The starting design is a 92-residue minibinder that rests its first and third helices, and the loop after the first helix, against a UBC core domain-containing protein from Agaricomycetes.

Target sequence: MTHWNGTIIGPGQTVHENRIYSLRIDCGETYPDDPPTVRFISRVNLPFVNQSNGVVERSKLNVLVNWTRSESIETLLVSIRREMASFNNRKLPQPPEGSTF

Starting binder: SLYERARAFRDEASENVIKPRPGGGPGDPDANRARARLYRRFRRQARALLREVEAFYRAHPGDRHHRQFRRFIRFLRQLIETLRFQIRLLLQ

The predicted pose of the binder on its target:
């Protein structure tokens, strides 16, 4: 088990703009054959993030659903940031800045 | 303009701060030192920009971007703290 810290700066022209998100990423023994587990520390309202505990739900994020060993923690974080900017997510009401799970 | 420079800095920081760092092992000390140097450069730039934006914000309450500057000040303060924490992790 290895632990990683992730940082995402919210994409411009979205409700996430000017926000800095901290994530915890845990790679199990079978990584990269299996995806890591990912949890937001900073509160964020996204359909693929469990609002009770910040866990990114594998079945709700395409890069995790379609995970292959060629993916990486970097491509995963880039994919999450891209989803924040998507049409459905870019205007979702967000919790107060600085709040955590 | 100051506003355009602020946005450009945010975009540059976003591209360079997103990268993951292992939390559980010593990592490569040379790579860690190189990344810490990069983060120190960003922190210096963020501090300088913060002083400039704060001064402009106070002097120009009627500026068309006044609210955006207030939000950017908050962002810069958070970024500076984030970089300080990440540098400490890289160098421990």
């Amino acid at each position: 088990m290895t632990h990683w810290n992730g940082t995402i700066i919210g994409p411009g022209q979205t409700v996430h703009e000017n926000r800095i998100y901290s994530l915890r990423i845990d790679c199990g023994e079978t990584y990269p054959d299996d995806p890591p587990t990912v949890r937001f520390i900073s509160r964020v309202n996204l359909p693929f993030v469990n609002q009770s505990n910040g866990v990114v739900e594998r079945s709700k994020l395409n890069v995790l659903v379609n995970w292959t060993r060629s993916e990486s923690i970097e491509t995963l974080l880039v994919s999450i940031r891209r989803e924040m900017a998507s049409f459905n997510n870019r205007k979702l009401p967000q919790p107060p800045e600085g709040s955590t799970f | 303009s100051l506003y355009e420079r602020a946005r450009a800095f945010r975009d540059e920081a976003s591209e360079n701060v997103i990268k993951p760092r292992p939390g559980g092992g010593p990592g490569d000390p040379d790579a860690n030192r190189a990344r810490a140097r990069l983060y120190r450069r960003f922190r210096r730039q963020a501090r300088a920009l913060l002083r400039e934006v704060e001064a402009f914000y106070r002097a120009h309450p009627g500026d068309r971007h006044h609210r955006q500057f207030r939000r950017f000040i908050r962002f810069l303060r958070q970024l500076i703290e984030t970089l300080r924490f990440q540098i400490r992790l890289l160098l421990q």

On the first helix, binder R10 pairs with target E17, S14 lies against target I9, and I18 meets target I8 and R81. The loop forms backbone hydrogen bonds with the target strand at H3 and N5, while F75 and L79 of the third helix cover target I20. All structures and binding outcomes described here are computed, not measured. Each step alters the template, meaning the best binder so far.

The first step is Q78->F, at a third-helix glutamine that only grazes target N18 and I20. Predicted affinity is far lower. The variant cannot be placed reliably, so it is only an inference that a rigid ring is too bulky here.

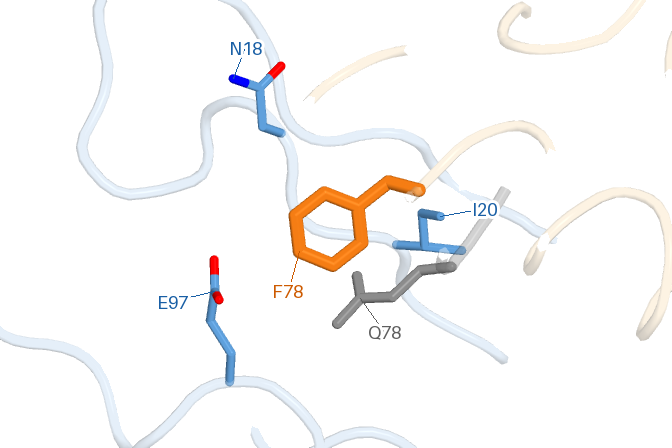
Q78->F beside target N18, I20 and E97, with the old side chain gray, the new one orange and target residues blue. These views use one predicted model apiece and draw its polar contacts as dashes; the text counts only contacts that most of the models share.

S14->A removes the hydroxyl from a serine that touches target I9 and hydrogen-bonds to target R81. The variant ranks higher and becomes the template. Alanine keeps the I9 contact without the hydrogen bond, and binder R74 settles against target E97. A small, nonpolar, helix-favoring residue probably suits the surface of I9 better.

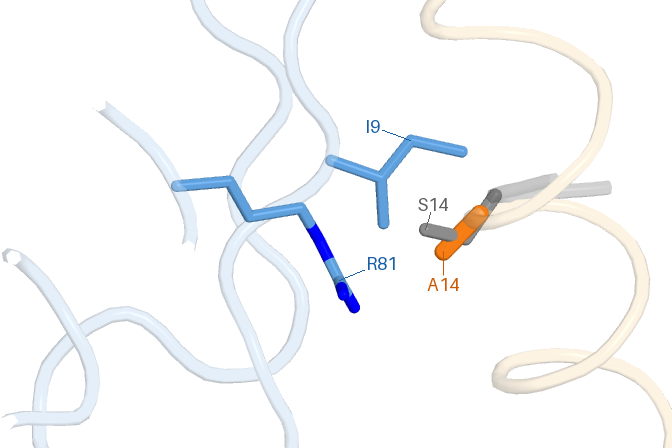
S14->A with target I9 and R81.

P22->A/F72->Y changes a loop proline resting on target W4 and a third-helix phenylalanine at the fringe of target N18. The modelled interaction gets much weaker. A22 scarcely reaches W4, while Y72 stays peripheral. Lost packing between the proline and tryptophan rings is a plausible cause, although neither substitution is tested alone.

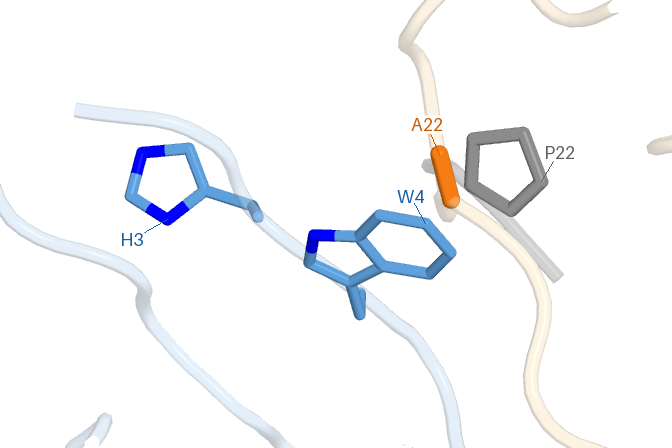
P22->A with target H3 and W4.

In R21->Y/L79->K, the loop arginine touches target N5 and bonds to it through the backbone, and the leucine lies on target I20. By the model, this variant is far less likely to bind. No dependable pose emerges. Putting a charge against hydrophobic I20 could be costly, but the tyrosine may also contribute.

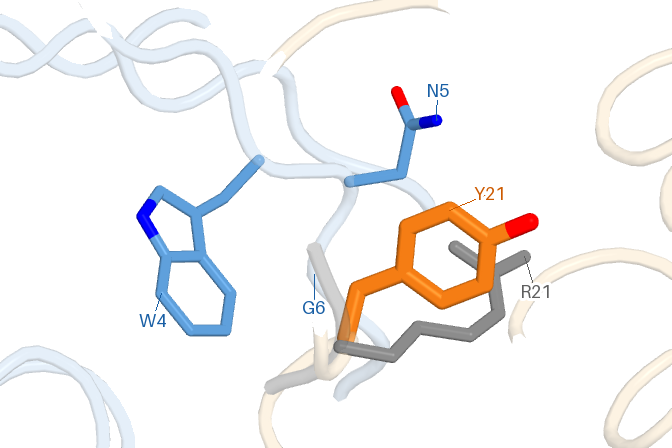
R21->Y with target W4, N5 and G6.

A13->L/F75->Y alters a first-helix alanine that just reaches target I9 and the phenylalanine seated among target I9, N18 and I20. The pair ranks far lower, and its placement is uncertain. A buried hydroxyl or crowding by leucine could be responsible, and the two cannot be separated.

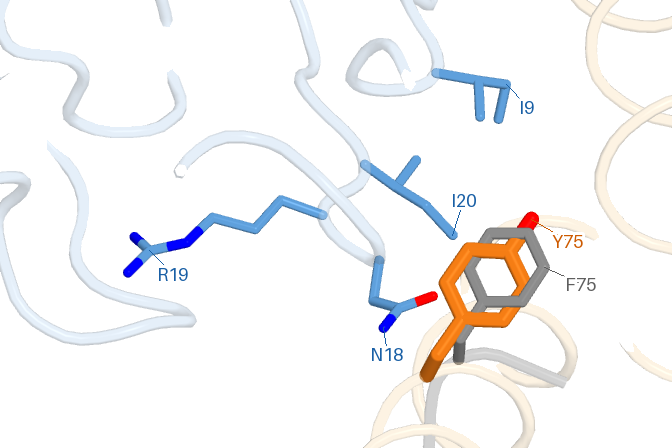
F75->Y with target I9, N18, R19 and I20.

R74->M replaces the third-helix arginine that leans on target E97 and forms a salt bridge with it. The result is inferior by the score. Methionine hardly meets E97, and a new contact between binder Q78 and target I20 apparently does not make up for the missing charge pair.

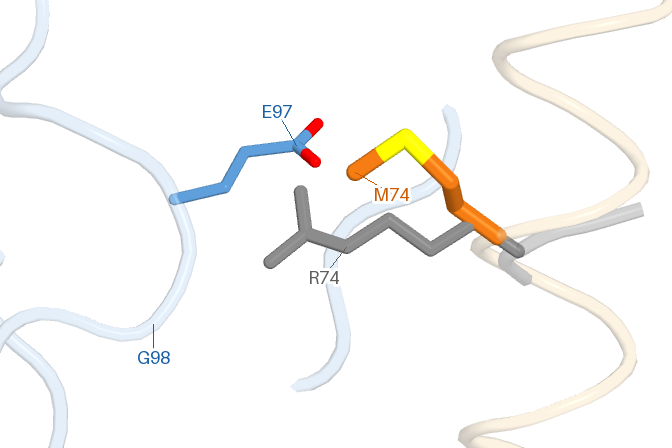
R74->M with target E97 and G98.

A14->I enlarges the side chain facing target I9. Predicted affinity is much lower, and the model finds no convincing arrangement. Since serine fits and alanine is preferred, the space is probably too tight for a larger, branched residue.

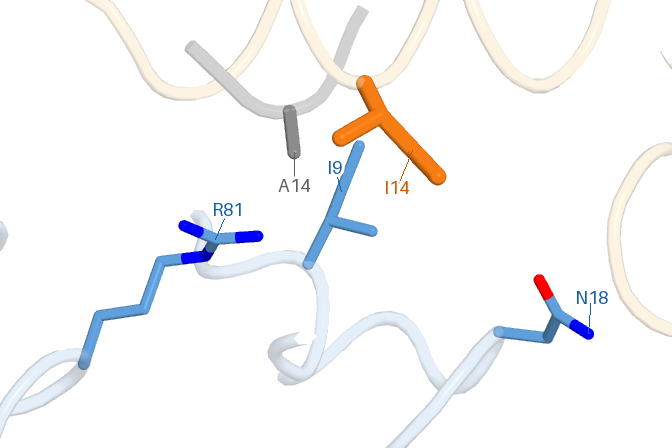
A14->I with target I9, N18 and R81.

R10->L exchanges the arginine that lies along target E17, forms a salt bridge with it and hydrogen-bonds to target N18. The modelled interaction becomes far weaker. Leucine only brushes N18 and can make neither polar bond. Binder R7 takes up a salt bridge with E17, seemingly a poor replacement.

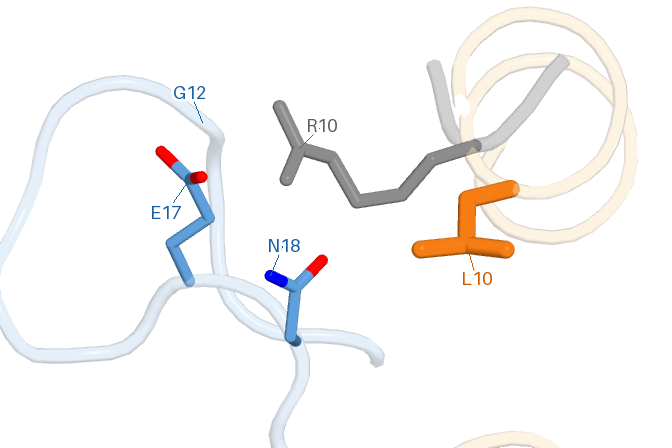
R10->L with target G12, E17 and N18.

A14->I/G24->T changes both the alanine on target I9 and a loop glycine at the edge of target H3. This combination is far inferior by the score and has no reliable pose. Isoleucine at 14 is damaging enough alone to account for this, leaving the effect of threonine unknown.

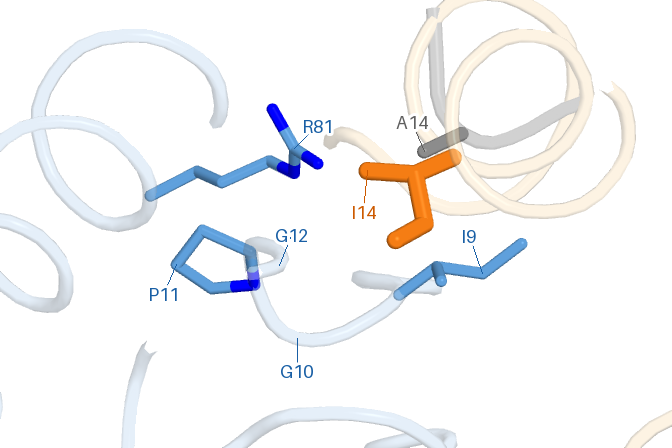
A14->I laid onto the earlier design's pose, with target I9, G10, P11, G12 and R81.

R10->V puts a short, branched residue in place of the arginine bonded to target E17 and N18. The variant ranks far lower. Valine makes only a glancing contact with N18, while binder I18 and F72 gain packing on target I8 and N18, respectively. As with leucine, the missing polar bonds are the likely cause.

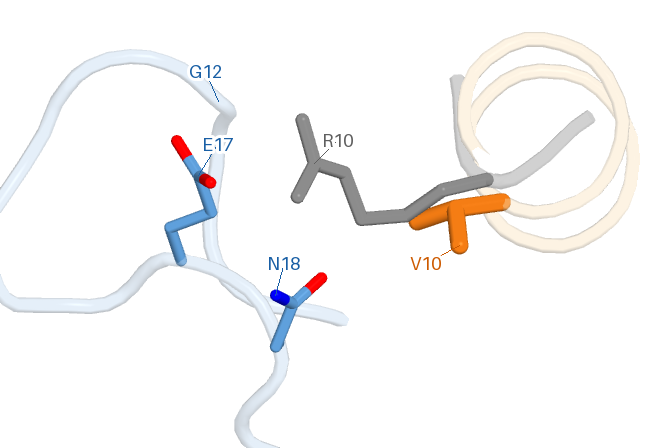
R10->V with target G12, E17 and N18.

V17->L/G23->E replaces a first-helix valine lying on target T7 and I9 and a loop glycine whose backbone bonds to target H3. Predicted affinity is much higher, and both substitutions enter the template. L17 rests on T7 alone, and binder R74 loses its packing on target E97. E23 keeps the backbone bond, lies against target H3 and N5, and forms a salt bridge with target R24. These added contacts may explain the gain, although leucine could share the credit.

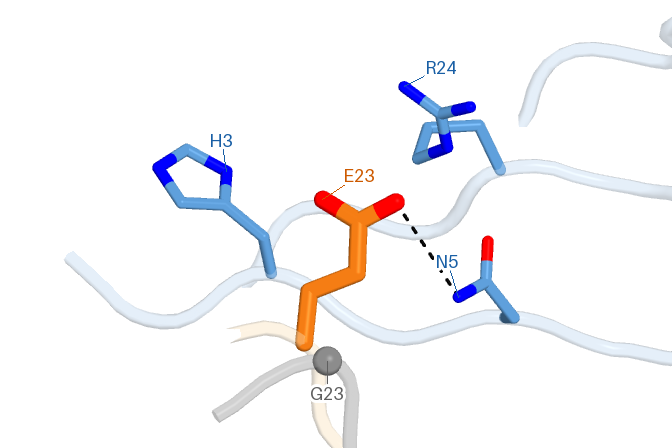
G23->E with target H3, N5 and R24.

E23->H swaps the glutamate contacting target H3, N5 and R24 for a polar ring. The rank is about the same, and the template keeps E23. Histidine retains the backbone bond, touches target H3, W4, N5 and R24, and hydrogen-bonds to N5. Broader contact perhaps offsets the lost salt bridge.

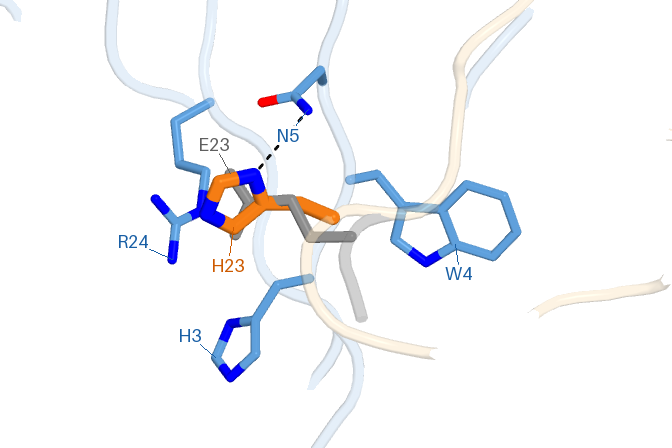
E23->H with target H3, W4, N5 and R24.

P20->A acts on a loop proline nestled among target W4, I73 and E74. The model finds binding far less likely. Alanine still reaches W4 and I73 but not E74. Binder L17 also leaves target T7, while R71 gains a bond to the backbone of target E17. Proline probably both fills this site and holds the loop in shape.

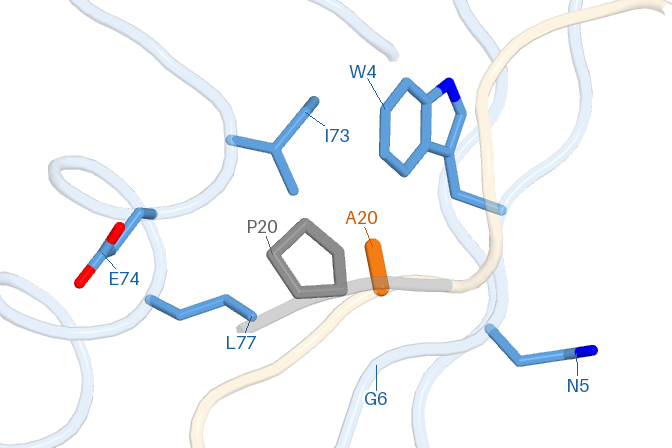
P20->A with target W4, N5, G6, I73, E74 and L77.

I18->W places a large ring where isoleucine meets L77, V78 and R81 of the target helix. The modelled interaction gets much weaker. Tryptophan touches only target E74 and V78, and binder L17 and P20 lose contact with target T7 and E74, respectively. Its bulk may push these neighbors away.

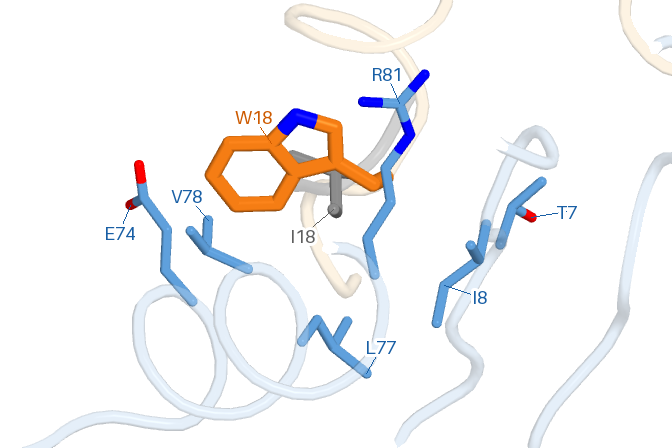
I18->W with target T7, I8, E74, L77, V78 and R81.

Q78->L replaces the glutamine skimming target N18 and I20. Predicted affinity is essentially unchanged, so Q78 stays. Leucine settles onto I20 without evident benefit, suggesting that this position accommodates an aliphatic chain more easily than a phenyl ring but gains little from it.

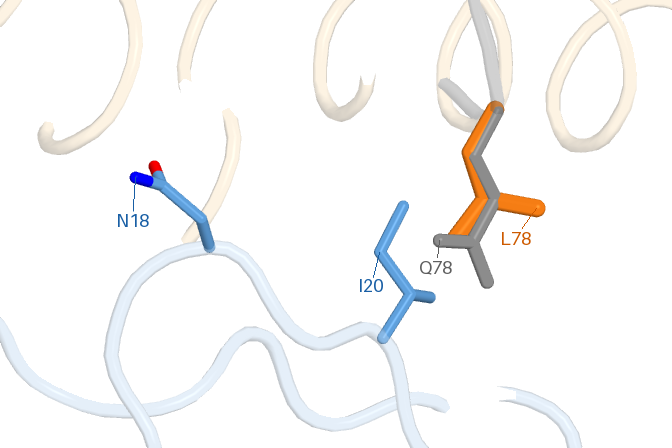
Q78->L with target N18 and I20.

R21->V shortens the loop residue whose backbone pairs with target N5. Superior by the score, the variant becomes the template. The backbone bond persists. On the first helix, the A14 backbone now hydrogen-bonds to target R81, E15 forms a salt bridge with R81, and I18 shifts from R81 to target I8. Valine favors extended conformations, so it may steady the strand pairing and help seat the helix.

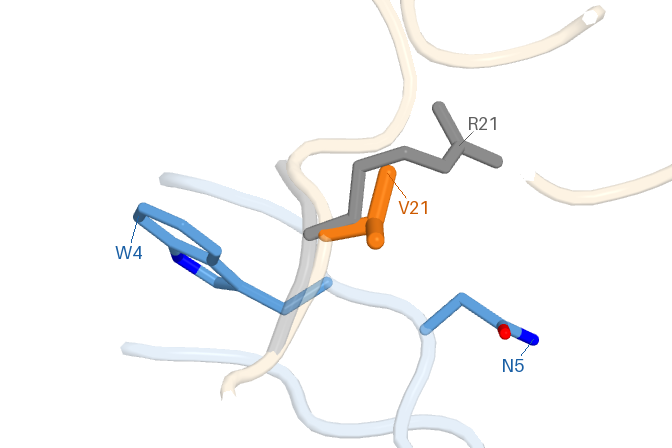
R21->V with target W4 and N5.

The best design overall carries S14->A/V17->L/R21->V/G23->E. It ranks far higher than the start, and its interface is predicted with confidence.

Final binder: SLYERARAFRDEAAENLIKPVPEGGPGDPDANRARARLYRRFRRQARALLREVEAFYRAHPGDRHHRQFRRFIRFLRQLIETLRFQIRLLLQ

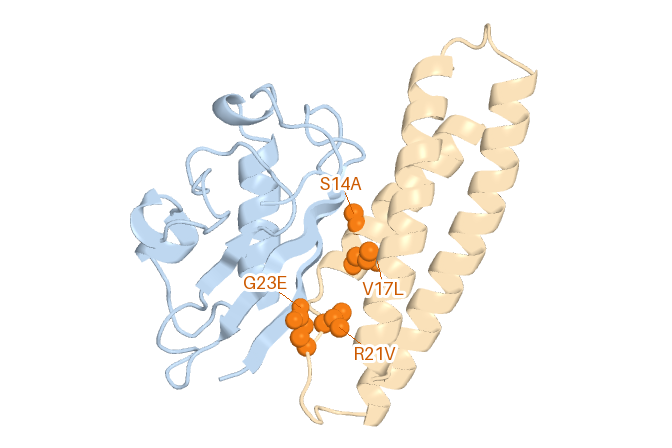
The final complex, with the target pale blue, the binder pale orange and side chains that differ from the start as orange spheres.

The predictions favor a binder whose loop pairs backbone to backbone with target H3 and N5, with valine at 21 and either glutamate or histidine at 23. Proline is preferred at 20 and probably at 22, both against target W4. On the first helix they favor a small alanine at 14 against target I9 and isoleucine at 18 against the target helix, while L17 is supported only together with the change at 23. Arginines at 10 and 74 complement target E17 and E97. Hydrophobic F75 and L79 cover target I20, though the evidence for them comes from paired substitutions. The predictions disfavor nonpolar replacements for those two arginines, added bulk at 14 or 18, phenylalanine at 78 and, less certainly, polar or charged groups over target I20.